Target, dynein light chain: MDTKDAPTSGTPSDVGVTTATPPKATIKNVDMSEEMQQESIEIAIKAMEQFQIEKDIAAHCKREFDKKYGPTWHVVVGKNFGSYVTHETKHFIYFYVGPLALLIWKS

Starting binder, a nanobody of 123 residues: QVQLVESGGGLVQAGGSLRLSCAASGATSSLVASTWFRQAPGKEREFVAAVIGSGGSTTYLPSVKGRFTISRDNAKNTVYLQMSSLKPEDTAVYYCGGLFRSYDNPGDYDYYWGQGTQVTVSS

Predicted structure:
């Protein structure tokens, strides 16, 4: 019987259960410094570790960006959406963490 | 591929200190960000600390701020979590996560988790 999928009782800490499947962050479109890009990804991962609902993930990311970089940031989180936005120069990123898309911008 | 290995866990008395290490092997690029999480049995996984970017920006869980210090040695691709004034409620498995630039696609990043290291704080 294969148990590699199983975040079962017998495999507590090394199974993807504790961290989910290791995420890959893929940047689809960006106008943002590299350091801010890295911050976007880390903030997203932190939010996804704390919240399961896309709206709550988006809210957390927005608040973190407003706090760190000043208002006013906007965030959309989902798996399948279209978007068209106007943003401040150097303040836009569209990326995936695993299957989840995140759009973060300032205007 | 990249493997993150945590070490430095163990049993320690309340008020004591431990230094956790997270060493990356197999990386073709530098570690650009790192995060520590912890999970006690039967509890939710909890963010502990992160260090991001070349400027070394750090963020901490409020309950560990002032007691824990995250740091990074880019030459060794290693992240440290210095823990002091440890309390029984700090008992958990500590996991290291690391963000690396993807070798194959410059616009992508890969995030890896380690296996965890046990920290047990006795009263």
């Amino acid at each position: 019987m294969d148990t590699k999928d199983a975040p079962t009782s017998g495999t507590p800490s090394d199974v993807g259960v504790t961290t989910a499947t290791p995420p890959k962050a893929t940047i689809k479109n960006v106008d943002m410094s590299e350091e801010m890009q890295q911050e976007s990804i880390e903030i997203a991962i932190k939010a996804m570790e704390q919240f399961q609902i896309e709206k709550d993930i988006a809210a957390h990311c927005k608040r973190e960006f407003d706090k760190k970089y000043g208002p006013t940031w906007h965030v959309v989180v989902g798996k399948n959406f279209g978007s068209y936005v106007t943003h401040e120069t150097k303040h836009f990123i569209y990326f995936y963490v695993g299957p989840l898309a995140l759009l973060i911008w300032k205007s | 591929q990249v493997q993150l290995v945590e070490s430095g866990g163990g049993l320690v008395q309340a008020g004591g200190s431990l230094r956790l290490s997270c060493a990356a092997s197999g990386a073709t690029s530098s570690l650009v960000a790192s995060t520590w999480f912890r999970q006690a049995p039967g509890k939710e996984r909890e963010f502990v600390a992160a260090v991001i970017g070349s400027g070394g920006s750090t963020t901490y869980l409020p309950s560990v701020k002032g007691r824990f210090t995250i740091s990074r040695d880019n030459a060794k691709n290693t992240v440290y979590l210095q823990m002091s004034s440890l309390k029984p409620e700090d008992t958990a498995v500590y996991y290291c996560g690391g963000l690396f630039r993807s070798y194959d696609n410059p616009g992508d990043y890969d995030y890896y988790w380690g296996q965890g290291t046990q920290v047990t704080v006795s009263s």

The site on the target has an acidic helical face, with Glu34, Glu35, Glu39, Glu42 and Glu49 set among Gln38, Ile41, Ile45 and Lys46. Nearby lie helical Lys68, a strand running from Lys24 to Ile27, and a loop carrying Pro22 and Pro23. The nanobody starts with CDR1, CDR2 and part of its framework against the helical face, and CDR3 reaching along the strand.

All structures and effects on binding described here come from computation, and none from experiment. Residues are numbered sequentially along each chain, not by an antibody scheme. Each design is made from the running best and compared with it, beginning with the starting nanobody.

What do G55P and Y109S do together? Gly55 in CDR2 grazes target Glu35. Tyr109 in CDR3 pairs its backbone with target Ala25 and rests against target Ile27, Gln38 and Ile41.

Prediction: Binding is computed to be greatly reduced, and no reliable pose emerges. Serine may be too short to span the target's strand and helix, or proline may strain CDR2.

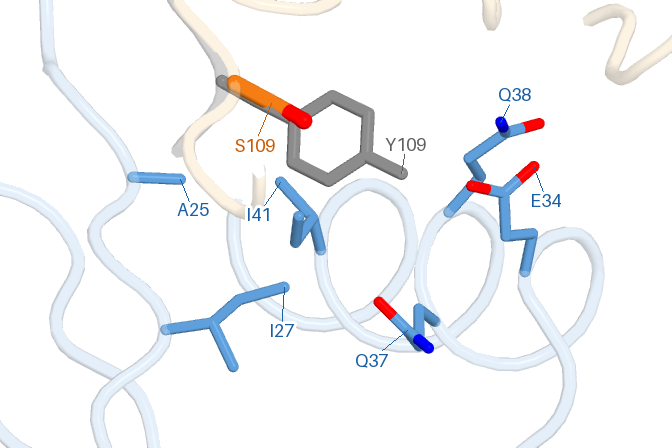
Y109S, overlaid on the earlier pose near target Ala25, Ile27, Gln38 and Ile41, with the old side chain gray, the new one orange and target residues blue. In every panel, a dashed line is a polar contact in that particular model; some don't hold up in repeat predictions, and the text doesn't count them.

How does CDR3 respond to G107V and D108T? Gly107 brushes target Ile27, and Asp108 lies against target Thr26.

Prediction: Computed binding is essentially unchanged. Val107 makes a backbone hydrogen bond with target Ile27, and Thr108 keeps the Thr26 contact. Both β-branched residues seem to fit beside the strand without adding much.

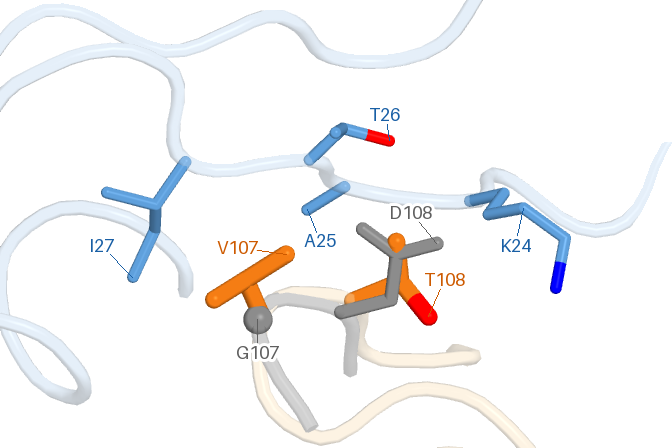
G107V and D108T beside target Lys24 to Ile27.

What happens with Y109F alone? It removes only the hydroxyl from the tyrosine that sits by target Ala25, Ile27, Gln38 and Ile41.

Prediction: The substitution is computed to be unfavorable, and the pose becomes uncertain. A polar tip may matter here, although the starting contacts show no hydrogen bond from that hydroxyl.

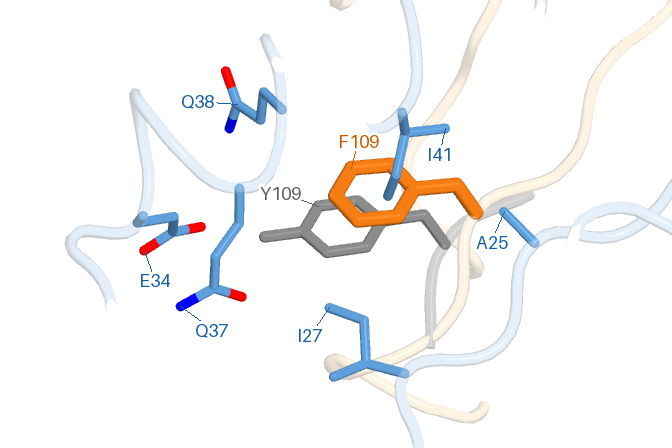
Y109F among target Ala25, Ile27, Gln38 and Ile41.

What follows from S57A, T59I and Y111F? In CDR2, Ser57 hydrogen-bonds to target Lys68 and Thr59 skims target Lys46. In CDR3, Tyr111 has a backbone bond to target Pro23 and leans on target Ile45.

Prediction: Predicted binding is reduced, with no dependable pose. Each substitution removes a hydroxyl, so lost polar interactions are plausible, but no single position can be blamed.

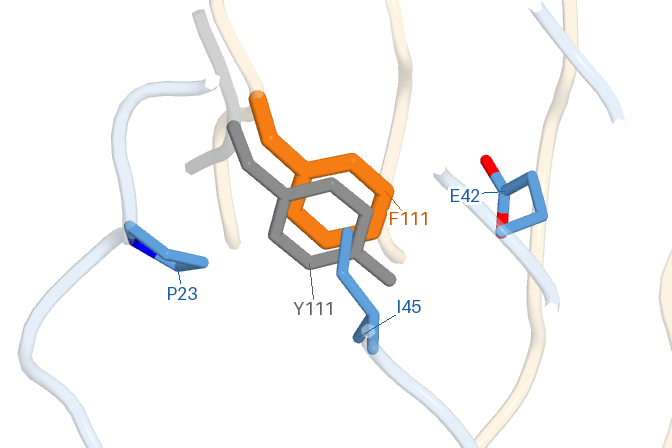
Y111F near target Pro23, Glu42 and Ile45.

How do A33S, I52R and D108E fare? Ala33 in CDR1 touches target Glu42, Ile52 in CDR2 covers target Gln38, Glu39 and Glu42, and Asp108 meets target Thr26.

Prediction: The computed result is about even. Ser33 hydrogen-bonds to target Glu42, Arg52 forms salt bridges with target Glu39 and Glu42, and Glu108 forms one with target Lys24. Possibly offsetting these, Arg52 nears the like charge of target Lys68, and the shifted pose costs binder Thr35 its bond to Glu42 and binder Phe37 its contact with target Glu49.

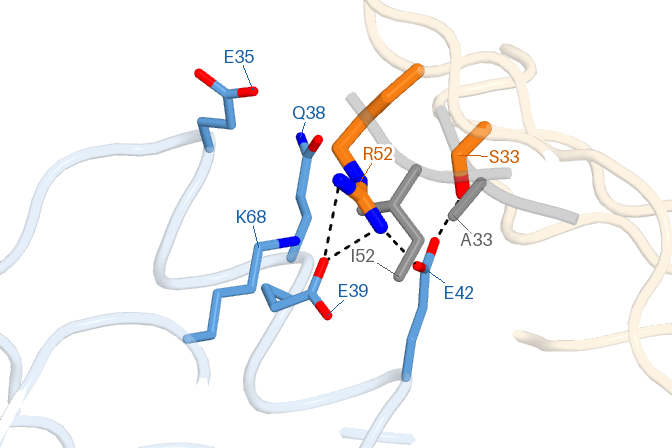
I52R and A33S facing target Gln38, Glu39, Glu42 and Lys68.

What is the effect of S54Y with L99W? Ser54 in CDR2 lightly touches target Glu35, while Leu99 in CDR3 nestles against target Gln38 and Ile41.

Prediction: This pair is computed to be strongly unfavorable, and the binder has no clear placement. Either new aromatic side chain could crowd the target helix.

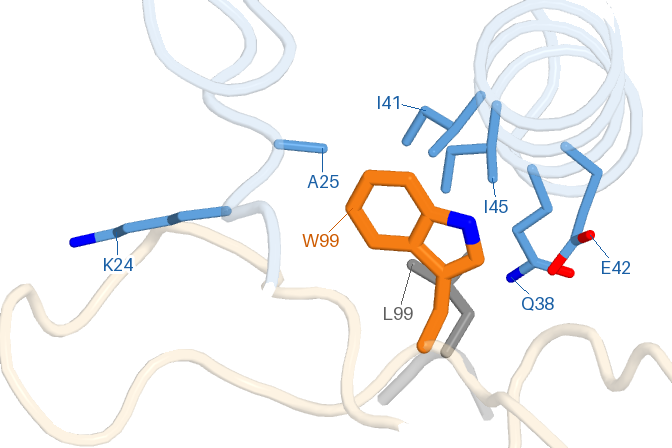
L99W, overlaid on the earlier pose near target Gln38, Ile41, Glu42 and Ile45.

What about A33S and D108E with D110Y? Ala33 and Asp108 contact target Glu42 and Thr26, respectively. Asp110 in CDR3 only just reaches target Pro23 and Lys24.

Prediction: Predicted binding is improved, and all three substitutions enter the running best. Ser33 hydrogen-bonds to target Glu42. Glu108 forms a salt bridge with target Lys24, while Tyr110 lies against the same lysine, an arrangement that suits its charged tip and hydrocarbon stem. The pose shifts, bringing binder Tyr112 onto target Pro22 and binder Trp113 onto target Val15. Tyr110 may contribute, but its share is not isolated.

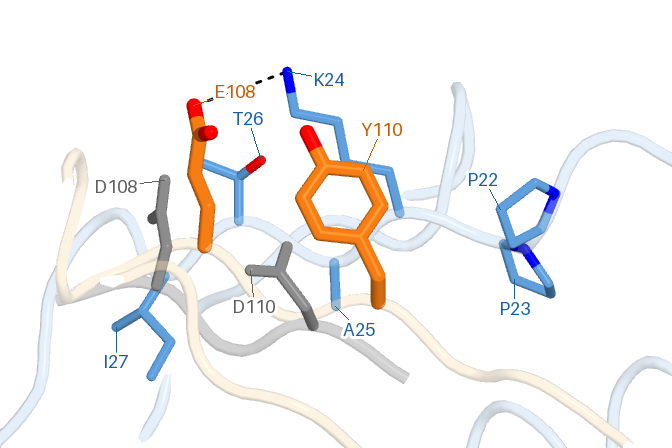
D108E and D110Y along target Pro22 to Ile27.

What does Y111T do? Tyr111 now contacts target Glu42 and Ile45 and hydrogen-bonds to Glu42, besides its backbone bond to target Pro23.

Prediction: Computed binding is reduced. Thr111 makes only glancing contact with target Pro22, Pro23 and Ile45, and both hydrogen bonds disappear as the pose moves. Threonine is probably too short to reach the helix from beside the loop.

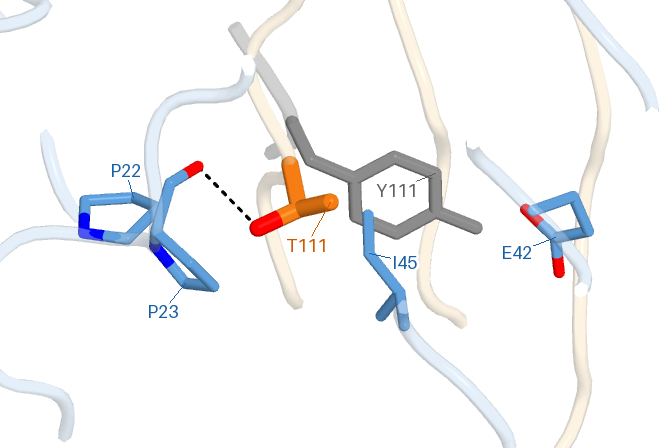
Y111T between target Pro22 and Pro23 and helix residues Glu42 and Ile45.

How do I52R and G107N perform? Ile52 now sits only loosely near target Glu35, Glu39 and Lys68. Gly107 has a backbone bond to target Ile27.

Prediction: The pair is computed to be favorable and joins the running best. Arg52 forms salt bridges with target Glu39 and Glu42, Asn107 adds contact with Ile27 while keeping the backbone bond, and binder Tyr109 gains a hydrogen bond to target Gln38. Charge pairing is a likely contributor, though I52R was earlier part of a neutral combination, so context may matter.

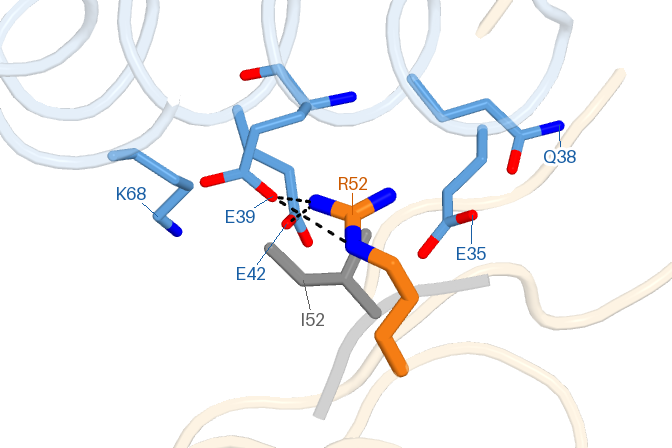
I52R facing target Glu35, Glu39, Glu42 and Lys68.

What comes of S33N, L99Y and Y111W? Ser33 hydrogen-bonds to target Glu42, and Leu99 touches target Ile41 and Glu42. Tyr111 sits against target Pro23 and Ile45, with its backbone bonded to Pro23.

Prediction: Predicted binding is reduced. Asn33 has no lasting target contact, Tyr99 turns to target Ile45 and the Pro23 backbone, and Trp111 moves to target Pro22, giving up the backbone bond. The larger side chains may push CDR3 out of position.

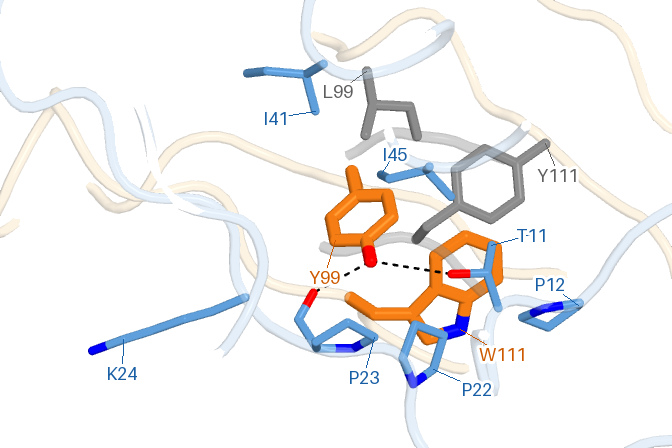
L99Y and Y111W near target Pro22, Pro23, Ile41 and Ile45.

What changes with Y109Q? Tyr109 hydrogen-bonds to target Gln38, contacts Gln38 and Ile41, and pairs its backbone with target Ala25.

Prediction: Computed binding holds about level, and the running best keeps tyrosine. Gln109 retains only the backbone bond, but in the shifted pose binder Ser33 and Gly53 engage target Gln38 and binder Arg52 meets target Glu35, perhaps compensating. The ring thus seems dispensable in this background. Set beside the phenylalanine result, this hints that a polar end matters more.

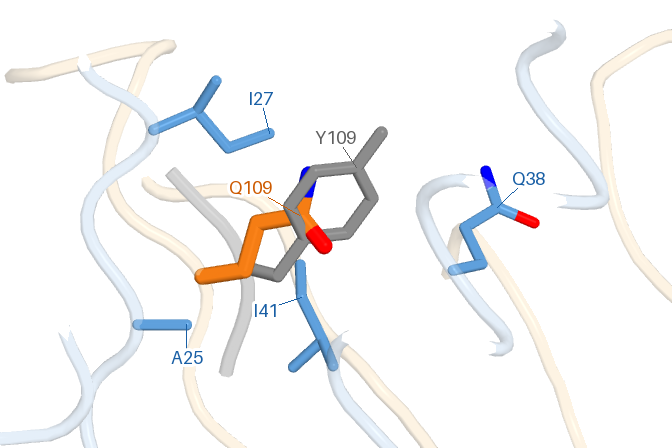
Y109Q near target Ala25, Ile27, Gln38 and Ile41.

How does L99Y combine with Y111I? Leu99 rests on target Ile41 and Glu42, and Tyr111 spans target Pro23 and Ile45.

Prediction: Predicted binding is sharply reduced. Tyr99 contacts target Gln38 and Ile41. Ile111 keeps the backbone bond to Pro23 but lies along target Pro23 to Ala25, away from Ile45, and binder Ser33 loses its bond to target Glu42. Keeping that backbone bond appears insufficient when the packing against the helix is disturbed.

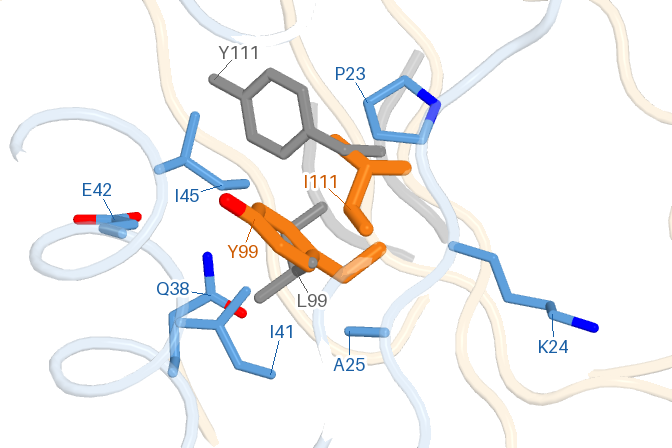
L99Y and Y111I between target Pro23 to Ala25 and helix residues Gln38, Ile41 and Ile45.

What do R52F and N107G bring? Arg52 has salt bridges to target Glu39 and Glu42, and Asn107 meets target Ile27 through both packing and a backbone bond.

Prediction: They are computed to be highly unfavorable. Phe52 lies against target Glu35 and Gln38, with no charge to offer the glutamates. Gly107 keeps only the backbone bond. Since earlier running bests had glycine there, position 52 is the likelier cause.

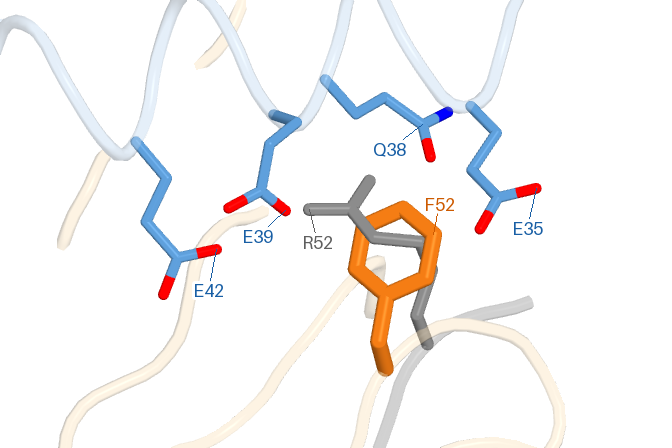
R52F beside target Glu35, Gln38, Glu39 and Glu42.

Where do S33L and R101H lead? Ser33 hydrogen-bonds to target Glu42, while Arg101 in CDR3 forms a salt bridge with target Glu34.

Prediction: There is no appreciable change in computed binding. Leu33 rests against Glu42, and His101 makes no persistent contact. Binder Arg52 loses its bridge to Glu42, but binder Thr35 hydrogen-bonds to that glutamate, which may soften the loss. The bridge to Glu34 appears nonessential.

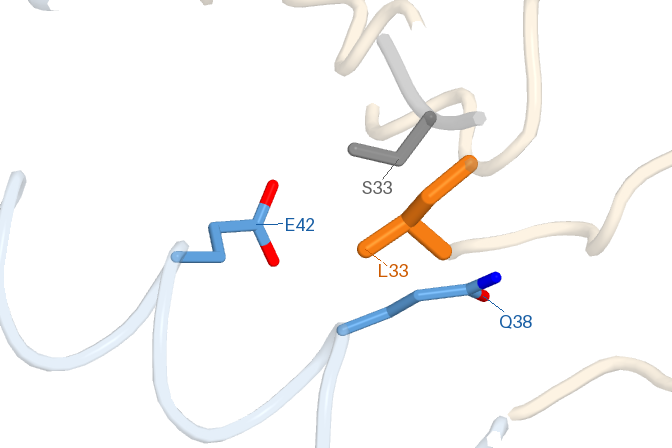
S33L next to target Gln38 and Glu42.

What is the effect of G55R? Gly55 in CDR2 currently has no stable contact with the target.

Prediction: Predicted binding is improved, so Arg55 stays in the running best. It only grazes target Glu35, but the pose adjusts. Binder Ser33 and the Gly53 backbone engage target Gln38 as binder Tyr109 releases it, and binder Arg52 settles against Glu35. Longer-range attraction to the acidic helix could explain what the slight direct contact does not.

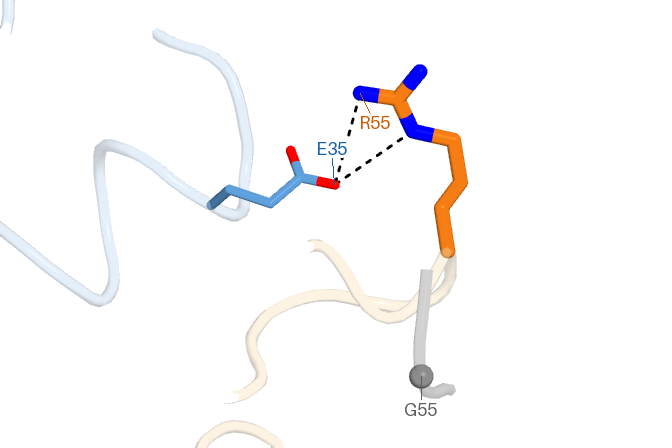
G55R near target Glu35, with the old binder overlaid on the new pose.

How does the interface take S33N and R52Q? Ser33 touches target Gln38 and hydrogen-bonds to target Glu42. Arg52 lies across target Glu35, Gln38 and Glu39 and forms salt bridges with Glu39 and Glu42, close to target Lys68.

Prediction: Computed binding is reduced. Asn33 still bonds to Glu42 and Gln52 bonds to Glu39, but binder Gly53 loses its bond to Gln38. Neutral hydrogen bonds may be a poor replacement for salt bridges, even with the repulsion from Lys68 removed.

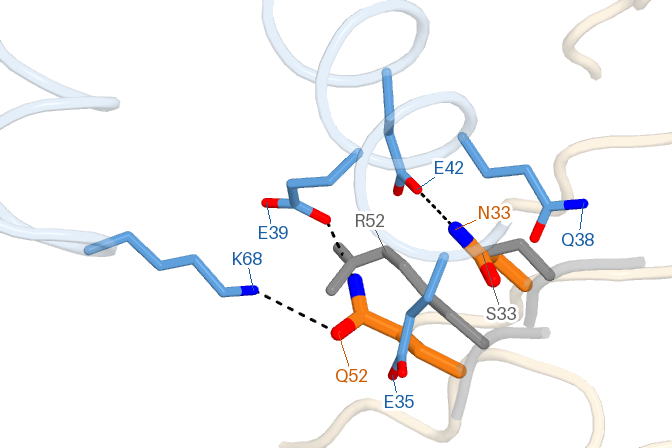
R52Q and S33N facing target Glu35, Gln38, Glu39, Glu42 and Lys68.

What happens with F100R and Y103S? Neither Phe100 nor Tyr103, both in CDR3, keeps a regular contact with the target.

Prediction: The pair is computed to be favorable and is carried into the running best. Neither new residue engages the target, and binder Arg52 loses its contact with target Gln38, so the contacts do not explain the gain. Altered loop shape or extra positive charge might be responsible.

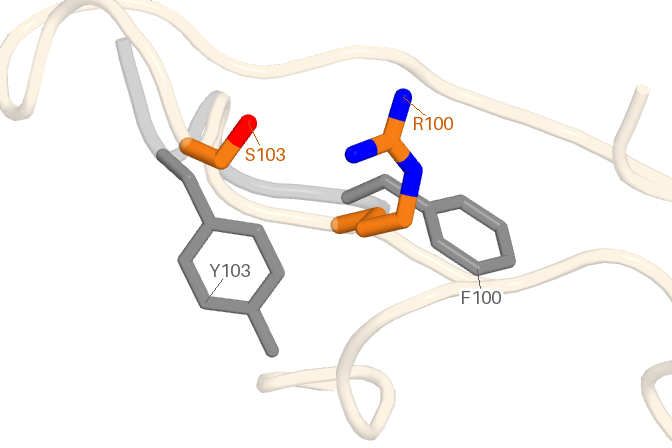
F100R and Y103S, with no target residue close enough to be drawn.

What does R52Y do alone? Arg52 contacts target Glu35 and Glu39 and forms salt bridges with target Glu39 and Glu42.

Prediction: Predicted binding is reduced. Tyr52 covers target Glu35, Gln38 and Glu39, but the salt bridges are gone, and binder Thr35 replaces Ser33 in bonding to Glu42. With the phenylalanine and glutamine designs, this suggests that position 52 benefits from charge more than from surface coverage.

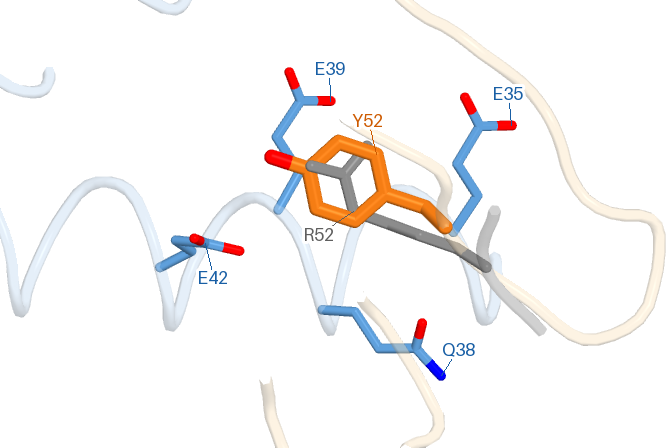
R52Y against target Glu35, Gln38, Glu39 and Glu42.

How do S33N and S57N fare? Ser33 contacts target Gln38 and hydrogen-bonds to target Glu42, and Ser57 rests on target Glu35.

Prediction: The combination is computed to be unfavorable. Asn33 touches Glu42 without a hydrogen bond, and Asn57 scarcely reaches Glu35. Binder Arg52 loses packing against target Glu35 and Glu39, and binder Gly53 its bond to Gln38. The longer side chains may unseat CDR2.

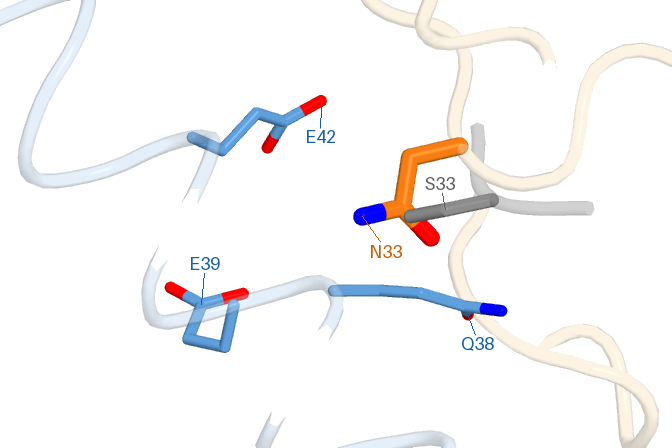
S33N near target Gln38, Glu39 and Glu42.

The best design overall is the one that added F100R and Y103S, and it also carries A33S, I52R, G55R, G107N, D108E and D110Y. Its predicted binding is greatly improved over the start, and its interface is modelled with confidence.

Final sequence: QVQLVESGGGLVQAGGSLRLSCAASGATSSLVSSTWFRQAPGKEREFVAAVRGSRGSTTYLPSVKGRFTISRDNAKNTVYLQMSSLKPEDTAVYYCGGLRRSSDNPNEYYYYWGQGTQVTVSS

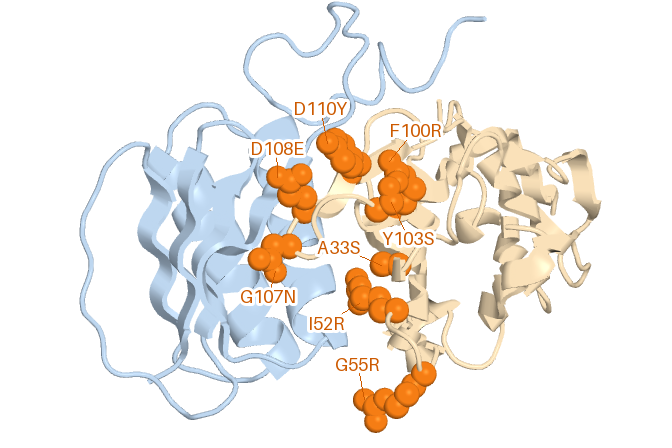
The whole final complex, with the target pale blue, the binder pale orange and the side chains that differ from the start as orange spheres.

Against the target's acidic helix, the predictions favor positive charge in CDR2. In the final model, binder Arg52 forms salt bridges with target Glu39 and Glu42, and binder Arg55 forms one with target Glu35. Small binder residues fit around them, with Ser33 bonding to target Glu42, the Gly53 backbone to target Gln38 and Ser54 to target Glu34. Framework Arg45 pairs with target Glu49.

Along the target's strand and loop, they favor a CDR3 whose backbone at 107, 109 and 111 bonds to target Ile27, Ala25 and Pro23. Binder Glu108 and Tyr110 flank target Lys24, and Tyr110 and Tyr112 rest on target Pro22. Binder Leu99 and Tyr109 cover target Ile41, although glutamine is tolerated at 109, and Tyr111 reaches target Ile45.

The predictions argue against trading Arg52 for a neutral side chain, putting phenylalanine at 109 or shortening Tyr111. Aromatic residues at 99 and asparagine at 33 also look unpromising, though they appear only alongside other substitutions.